The target is an Hpt domain-containing protein from a Halieaceae bacterium, and the sequence used may be just one domain of it. Its binding site is almost entirely helical, with a patch of leucines and methionines bordered by polar and charged side chains.

Target sequence: MPLVRAELLGRLKSMQTTPLPIDFAALTELMGGNHDGVCSLLEMFVSELLADLTASTIAIEANDRTTLQQIAHRLKGTSANLTALMLSATASELEQSCKEADDPQLLASHQKMIEQGTRLREAIAHWLDSASPTNESETDLSS

Starting nanobody: EVQLVESGGGVVQPGGSLRLSCVASRIDIGDWLMAWYRQTPGNQRDWLATINHRGRSAYADSVKGRFTVSRDNAKNTVYLQMNSLRPEDTALYYCRDFVNSYWGQGTLVTVSS

Folding the sequences together gives this model.
């Protein structure tokens, strides 16, 4: 059936053009194929991302738009730097909402950023688990 | 246009030290992941070190313990301190913001007796 084939081709293109919330292949290319370097980079980023998402929730609960704006501005830049463009876009929206939006819209913008941040953390955690099995010893024999 | 200008390269003996600088313009690097690379003739650029917005860093195994990346956001500058230099560290050294495709001219480091 021609329609079924078109739907399948559309799904395949969507799977290829609606990727994970971060482009692991592009990061690996940027690091010259240094897989361990990519792992180290992503481990640092996940730690920082969790801290920032937590701090943003504290800030919005305290109605602290100044702090929330600072966090959103930072996340916009750091996530774009790592090809996490969905998180960057929601952080940009939240940054603007801190300046101009009423409380319901601010809360909605924050929730979108939390969703994208959570998706990103989960994707990175899954990728790291498949890339760095814990049974390989991290023996610190030297500095 | 964003510009990244590397400097501080030179000729040094094995075991010596150099400090490279990377000054950015038209972009505030304070929120950005910055990285150092090097390239020898006929090879692709090799990643060496990355530093994030909070000053945390990661290194390639070949330079870990010998090289240190740092940043001074007030000067919009990233540094690479290179210690215990070896002849195989001879290369053209580049900095870049991690995502953008822009490469500067680089700064040449020659380690030779």
């Amino acid at each position: 059936m021609p329609l079924v084939r078109a739907e399948l081709l559309g799904r395949l293109k969507s799977m290829q053009t609606t990727p994970l919330p971060i482009d692991f292949a592009a990061l690996t290319e940027l690091m010259g194929g240094n897989h361990d370097g990519v792992c180290s980079l992503l481990e640092m980023f996940v730690s920082e991302l969790l801290a920032d998402l937590t701090a943003s929730t504290i800030a919005i609960e305290a109605n602290d738009r100044t702090t929330l704006q600072q966090i959103a501005h930072r996340l916009k830049g750091t996530s774009a730097n790592l090809t996490a463009l969905m998180l960057s876009a929601t952080a940009s929206e939240l940054e603007q909402s801190c300046k101009e939006a009423d409380d319901p819209q601010l809360l909605a913008s924050h929730q979108k950023m939390i969703e994208q941040g959570t998706r990103l953390r989960e994707a990175i955690a899954h990728w790291l688990d498949s890339a760095s099995p814990t049974n390989e010893s991290e023996t610190d024999l030297s500095s | 246009e964003v510009q990244l200008v590397e400097s501080g390269g030179g000729v040094v003996q094995p075991g010596g030290s150099l400090r490279l600088s990377c000054v950015a313009s038209r972009i505030d690097i304070g929120d950005w992941l910055m990285a150092w690379y090097r390239q020898t003739p006929g090879n692709q650029r090799d990643w060496l070190a990355t530093i994030n917005h909070r000053g945390r860093s990661a290194y390639a195994d070949s330079v870990k313990g010998r090289f240190t990346v740092s940043r001074d956001n007030a000067k919009n500058t990233v540094y690479l301190q290179m210690n215990s230099l070896r002849p195989e560290d001879t290369a053209l050294y580049y900095c870049r913001d991690f995502v953008n495709s822009y490469w500067g001219q680089g700064t040449l480091v020659t380690v030779s007796s």

Numbering is sequential along each chain, not an antibody scheme, and every mutation is in the binder. All structures and binding effects are computed rather than measured, so they may be mistaken.

## Variant 1: Asp31, Arg56, Phe98

The starting design, as the current lead, receives asparagine in place of Asp31, proline in place of Arg56 and lysine in place of Phe98. Asp31 in CDR1 hydrogen-bonds to target His73, while Arg56 in CDR2 meets target Met44 and Ser47 and forms a salt bridge with Glu48. Phe98 in CDR3 nestles among target Leu27, Leu30, Met31, Leu41 and Leu82.

The calculation strongly disfavors this variant and finds no reliable binding arrangement. Placing a charge among hydrophobic residues and losing the salt bridge could both contribute.

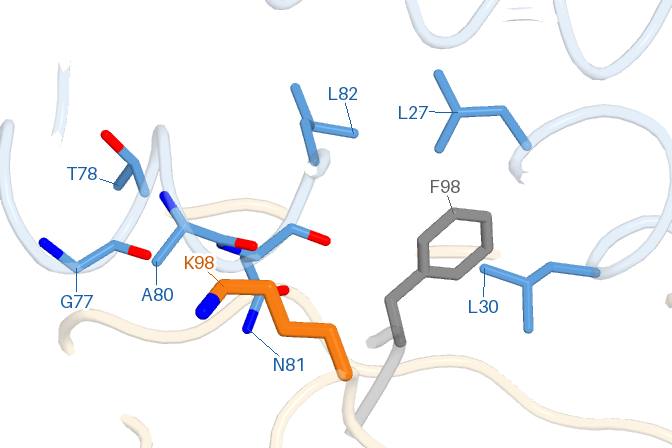
Lysine (orange) in place of Phe98 (gray), overlaid on the earlier pose, near target Leu27, Leu30 and Leu82 (blue). Each close-up shows one of several predicted models, with close polar atoms joined by dashes; only those that persist from model to model count as bonds in the text.

## Variant 2: Leu33, His53, Val99

This variant has glutamine in place of Leu33, threonine in place of His53 and histidine in place of Val99. Leu33 in CDR1 lies against target Leu41, Asn81 and Leu82, His53 against target Arg74 and Thr78, and Val99 against target Asn81.

Predicted binding is about the same, so the current lead stays. Gln33 and Thr53 only graze the target, but His99 contacts target Ala80 and Asn81 and hydrogen-bonds to the Ala80 backbone. That gain may offset the losses.

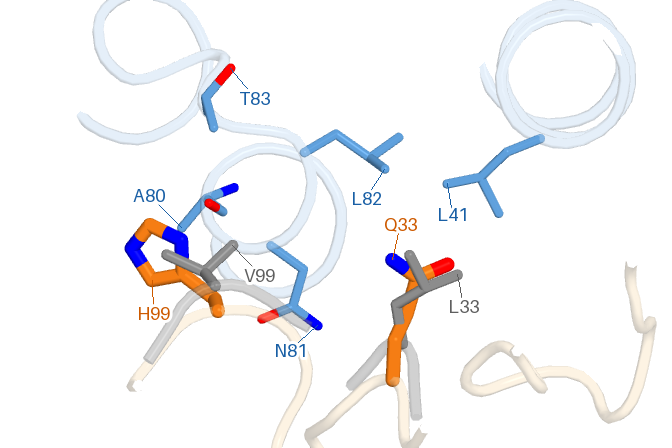
Glutamine in place of Leu33 and histidine in place of Val99, with target Leu41, Ala80 and Asn81.

## Variant 3: His53, Arg56, Val99

Here the binder takes lysine in place of His53, tyrosine in place of Arg56 and leucine in place of Val99. The original residues' target partners include Arg74, Glu48 and Asn81, respectively.

It is a far poorer predicted binder, with no dependable pose. Lysine may repel target Arg74, and tyrosine cannot keep the salt bridge, but the effects cannot be separated.

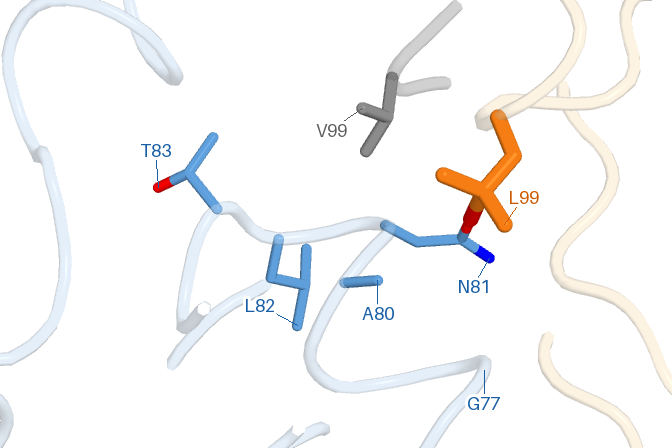
Leucine in place of Val99, near target Ala80 and Asn81.

## Variant 4: Phe98

The sole mutation is isoleucine in place of Phe98, the ring in the target's leucine-rich patch.

The modelled interaction gets much weaker, and the binder's placement becomes uncertain. Hydrophobicity alone seems insufficient: a shorter, branched side chain probably cannot cover the same surface.

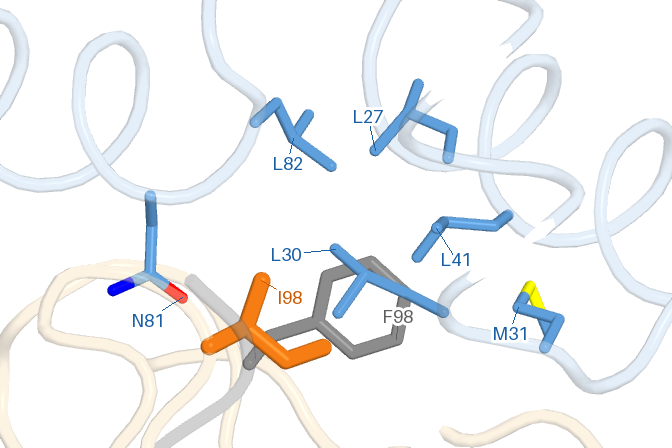
Isoleucine in place of Phe98, overlaid on the earlier pose, among target Leu27, Met31 and Leu41.

## Variant 5: Leu33, Asn52, Val99

The mutations are phenylalanine in place of Leu33, arginine in place of Asn52 and alanine in place of Val99. Leu33 and Val99 both touch target Asn81, while Asn52 in CDR2 skims target Met44 and Glu48.

The combination is heavily disfavored and yields no trustworthy pose. Two enlarged side chains might crowd the interface, though neither is tested alone.

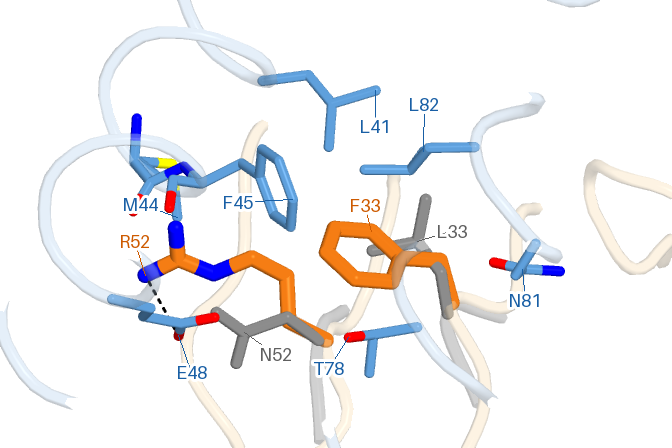
Phenylalanine in place of Leu33 and arginine in place of Asn52, near target Leu41, Met44 and Glu48.

## Variant 6: Ser57, Phe98

Glutamate in place of Ser57 accompanies threonine in place of Phe98. Ser57 only brushes target Met44, whereas Phe98 covers the hydrophobic patch.

The result is a much poorer predicted binder that cannot be placed with confidence. Losing the ring is a likely cause, given variant 4; the glutamate's share is unknown.

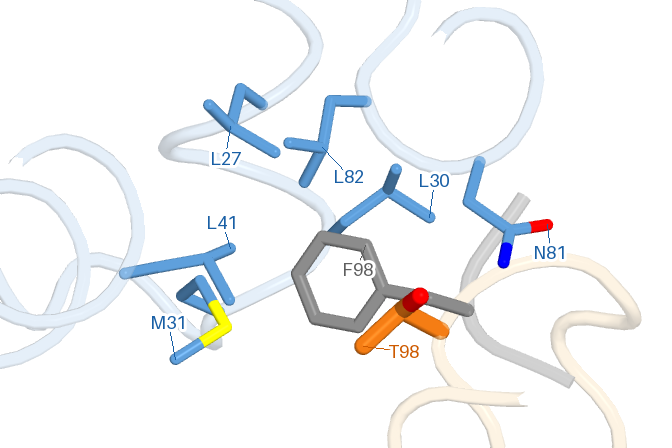
Threonine in place of Phe98, with target Leu30, Met31 and Leu82.

## Variant 7: Asp97

This variant puts histidine in place of Asp97, a CDR3 residue in glancing contact with target Asn81.

The modelled interaction is essentially unchanged, and the mutation is not kept. Histidine makes the same faint contact, suggesting that neither side chain contributes much.

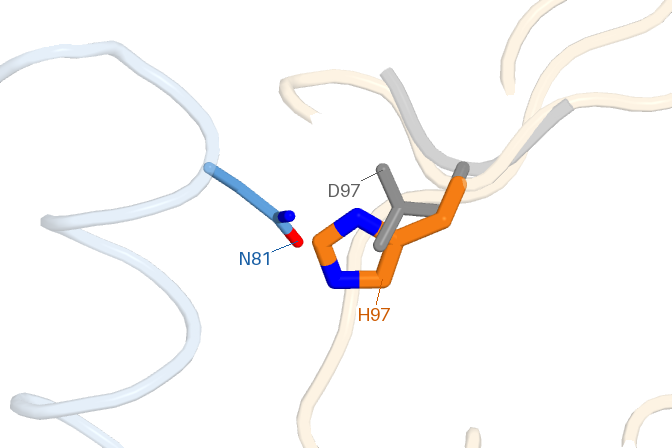
Histidine in place of Asp97, beside target Asn81.

## Variant 8: Leu33

The binder has glycine in place of Leu33, which rests on target Leu41 and Leu82 and hydrogen-bonds through its backbone to target Asn81.

The calculation disfavors it and leaves the pose unresolved. Glycine probably gives up useful packing and may loosen CDR1.

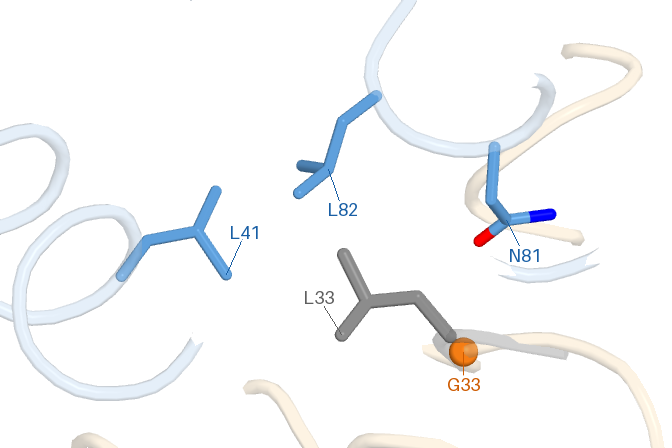
Glycine in place of Leu33, overlaid on the earlier pose, with target Leu41, Asn81 and Leu82.

## Variant 9: Ser57, Ala58

CDR2 receives glycine in place of Ser57 and valine in place of Ala58. Both original residues lightly touch target Met44, and Ala58 also grazes target Ser40.

The modelled interaction gets much stronger, making this the current lead. Gly57 has no persistent contact, and Val58 merely brushes target Met31, Gly37 and Ser40. In the framework, Trp47 loses its contact with target Gly37, and Asp61 no longer sits near the like charge of target Asp36. Reduced repulsion may help, but the contacts do not explain so large a gain.

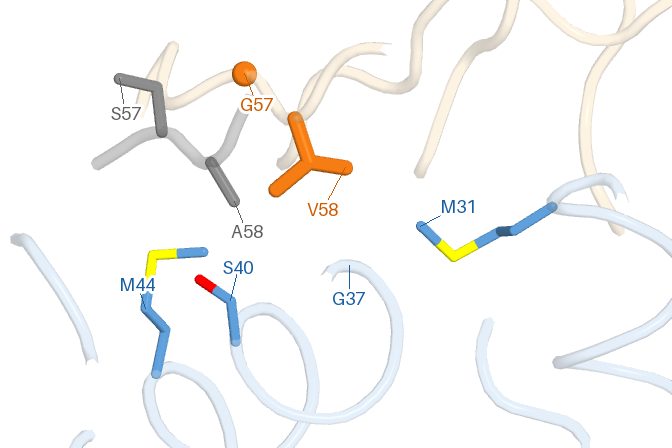
Glycine in place of Ser57 and valine in place of Ala58, near target Gly37, Ser40 and Met44.

## Variant 10: Asn52

The single mutation is serine in place of Asn52, which only just reaches target Leu41, Met44 and Glu48.

This is a better predicted binder and becomes the current lead. Ser52 sits against target Met44 and hydrogen-bonds to Glu48. Binder Thr50 gains contact with target Leu41 as Leu33 loses it, Trp47 regains target Gly37, and His53 adds a hydrogen bond to target Arg74. The smaller side chain may let CDR2 settle closer.

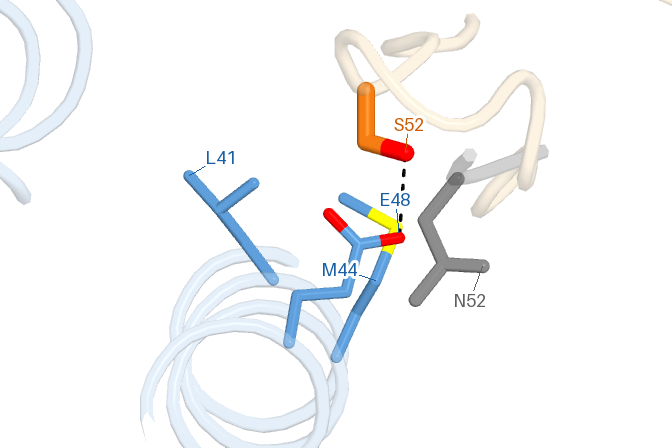
Serine in place of Asn52, with target Leu41, Met44 and Glu48.

## Variant 11: His53, Arg54

This variant has tyrosine in place of both His53 and Arg54. His53 hydrogen-bonds to target Asp52 and Arg74, while Arg54 touches target Glu48 and forms a salt bridge with Asp52.

The calculation shows no clear preference, so the current lead stands. Tyr53 hydrogen-bonds to target Arg74, and Tyr54 to target Asp52 while still touching Glu48. These contacts plausibly substitute for the old ones.

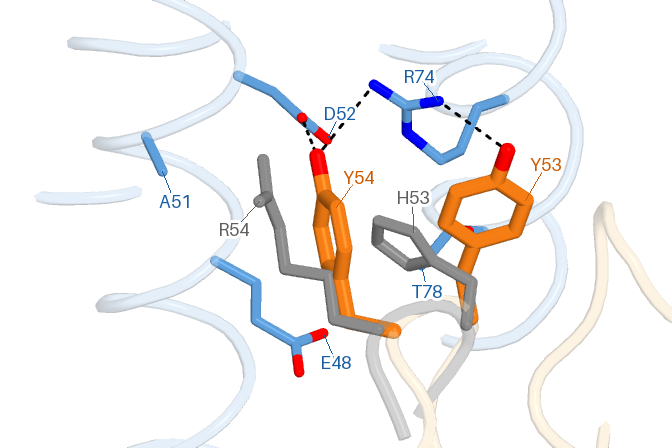
Tyrosines in place of His53 and Arg54, near target Glu48, Asp52 and Arg74.

## Variant 12: Leu33, Phe98

Valine in place of Leu33 is paired with tyrosine in place of Phe98. In the current lead, Leu33 contacts target Asn81 and Leu82, and Phe98 contacts target Leu27, Leu41 and Leu82.

The pair is strongly disfavored by the calculation. Yet Val33 meets target Thr78, Asn81 and Leu82, and Tyr98 stays in the hydrophobic patch, trading Leu27 for Leu30 and Met31. Burying its hydroxyl could be costly, although valine may also contribute.

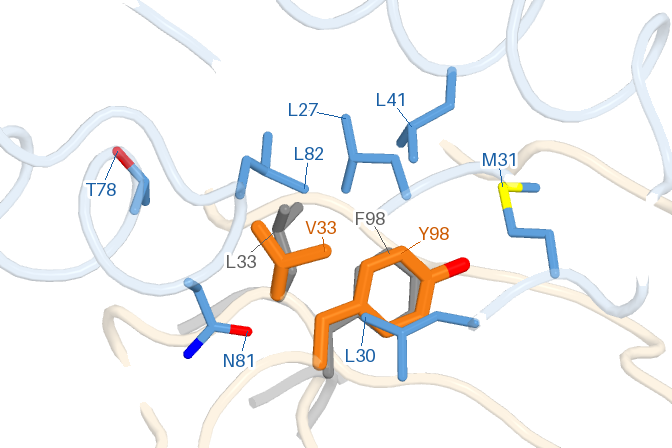
Tyrosine in place of Phe98 and valine in place of Leu33, with target Leu30, Leu41 and Leu82.

## Variant 13: Val99

The binder takes serine in place of Val99, which lies against target Asn81.

Predicted binding holds about level, and the variant is set aside. Serine keeps that contact, though binder Asp31 loses its hydrogen bond to target His73. Position 99 apparently need not be hydrophobic.

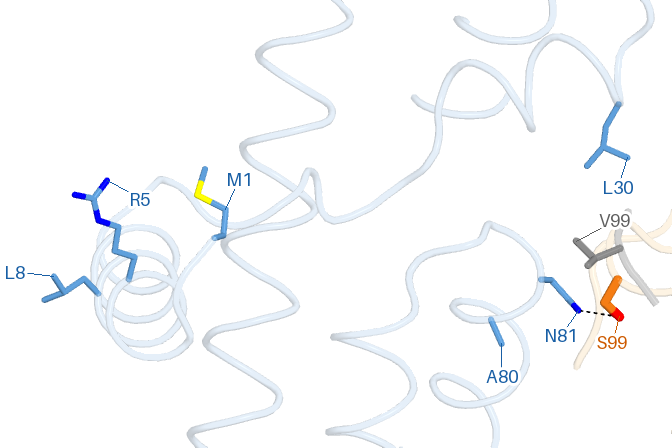
Serine in place of Val99, near target Ala80 and Asn81.

## Variant 14: Arg54, Phe98, Tyr102

The mutations are asparagine in place of Arg54, tryptophan in place of Phe98 and phenylalanine in place of Tyr102. Arg54 pairs with target Asp52, Phe98 occupies the hydrophobic patch, and Tyr102 has no lasting target contact.

The modelled interaction weakens sharply. Asn54 hydrogen-bonds to target Glu48, but the salt bridge is gone. Trp98 remains in the patch without target Leu82, Phe102 stays uninvolved, and binder Trp32 loses target Asn81. The larger ring may shift the interface, but its effect is not isolated.

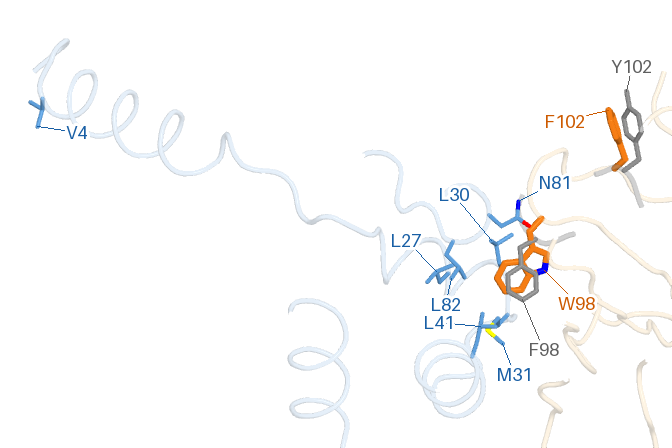
Tryptophan in place of Phe98 and phenylalanine in place of Tyr102, with target Leu27, Leu30 and Met31.

## Variant 15: Trp32, Leu33, Val99

This variant has tyrosine in place of both Trp32 and Leu33, plus serine in place of Val99. All three original residues contact target Asn81, and Leu33 also touches target Leu82.

The calculation favors it, and it becomes the current lead. Tyr32 lies against target Gly77 and Asn81, and Ser99 keeps the Asn81 contact. Tyr33 spans target Leu41, Met44, Phe45, Thr78 and Leu82, hydrogen-bonds to Glu48 and retains the backbone bond to Asn81. A ring with a polar tip seems well suited to this mixed surface, though the gain belongs to the mutations together.

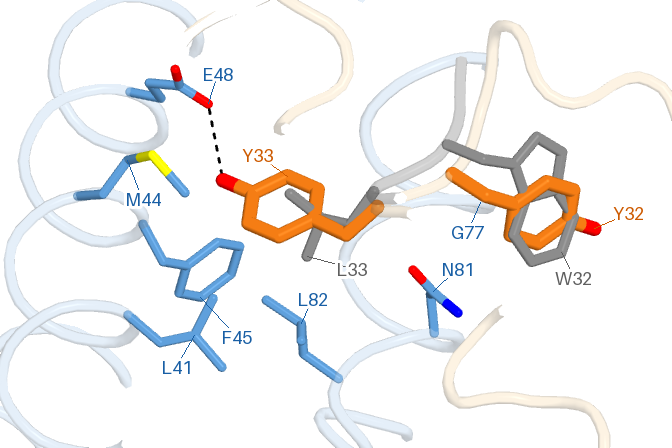
Tyrosines in place of Trp32 and Leu33, with target Met44, Phe45, Glu48 and Asn81.

## What the predictions favor

Variant 15 is the best overall, a far better predicted binder than the start, with a confidently modelled interface. It carries Tyr32, Tyr33, Ser52, Gly57, Val58 and Ser99.

Final sequence: EVQLVESGGGVVQPGGSLRLSCVASRIDIGDYYMAWYRQTPGNQRDWLATISHRGRGVYADSVKGRFTVSRDNAKNTVYLQMNSLRPEDTALYYCRDFSNSYWGQGTLVTVSS

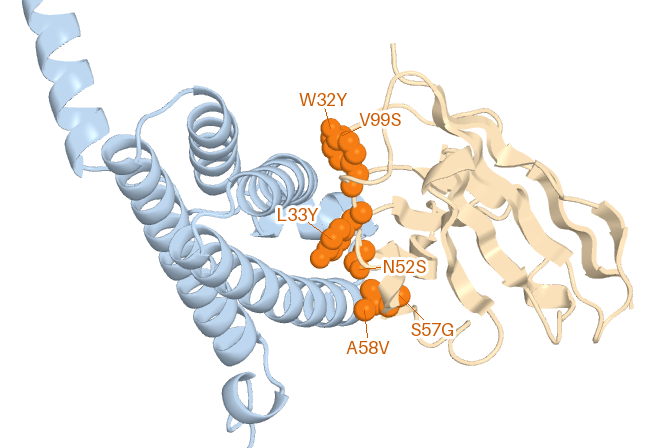
The final complex, with the target pale blue, the binder pale orange and side chains that differ from the start as orange spheres.

The predictions favor phenylalanine at binder position 98, against the target's leucine-rich patch. Every variant replacing it fares far worse, although only isoleucine is tested alone. They also favor a small hydrogen-bonding residue at 52 and, in combination, tyrosines at 32 and 33, with both Ser52 and Tyr33 engaging target Glu48. Gly57 and Val58 are favored as a pair, the valine ultimately resting on target Ser40, Leu41 and Met44.

Binder His53, Arg54 and Arg56 meet the charged edge formed by target Glu48, Asp52 and Arg74. Hydrogen-bonding side chains appear to suit it, and tyrosines are tolerated at 53 and 54. Positions 97 and 99 allow some variation. The predictions argue against glycine at 33 and, less certainly because other mutations accompany them, against arginine at 52 or losing Arg56.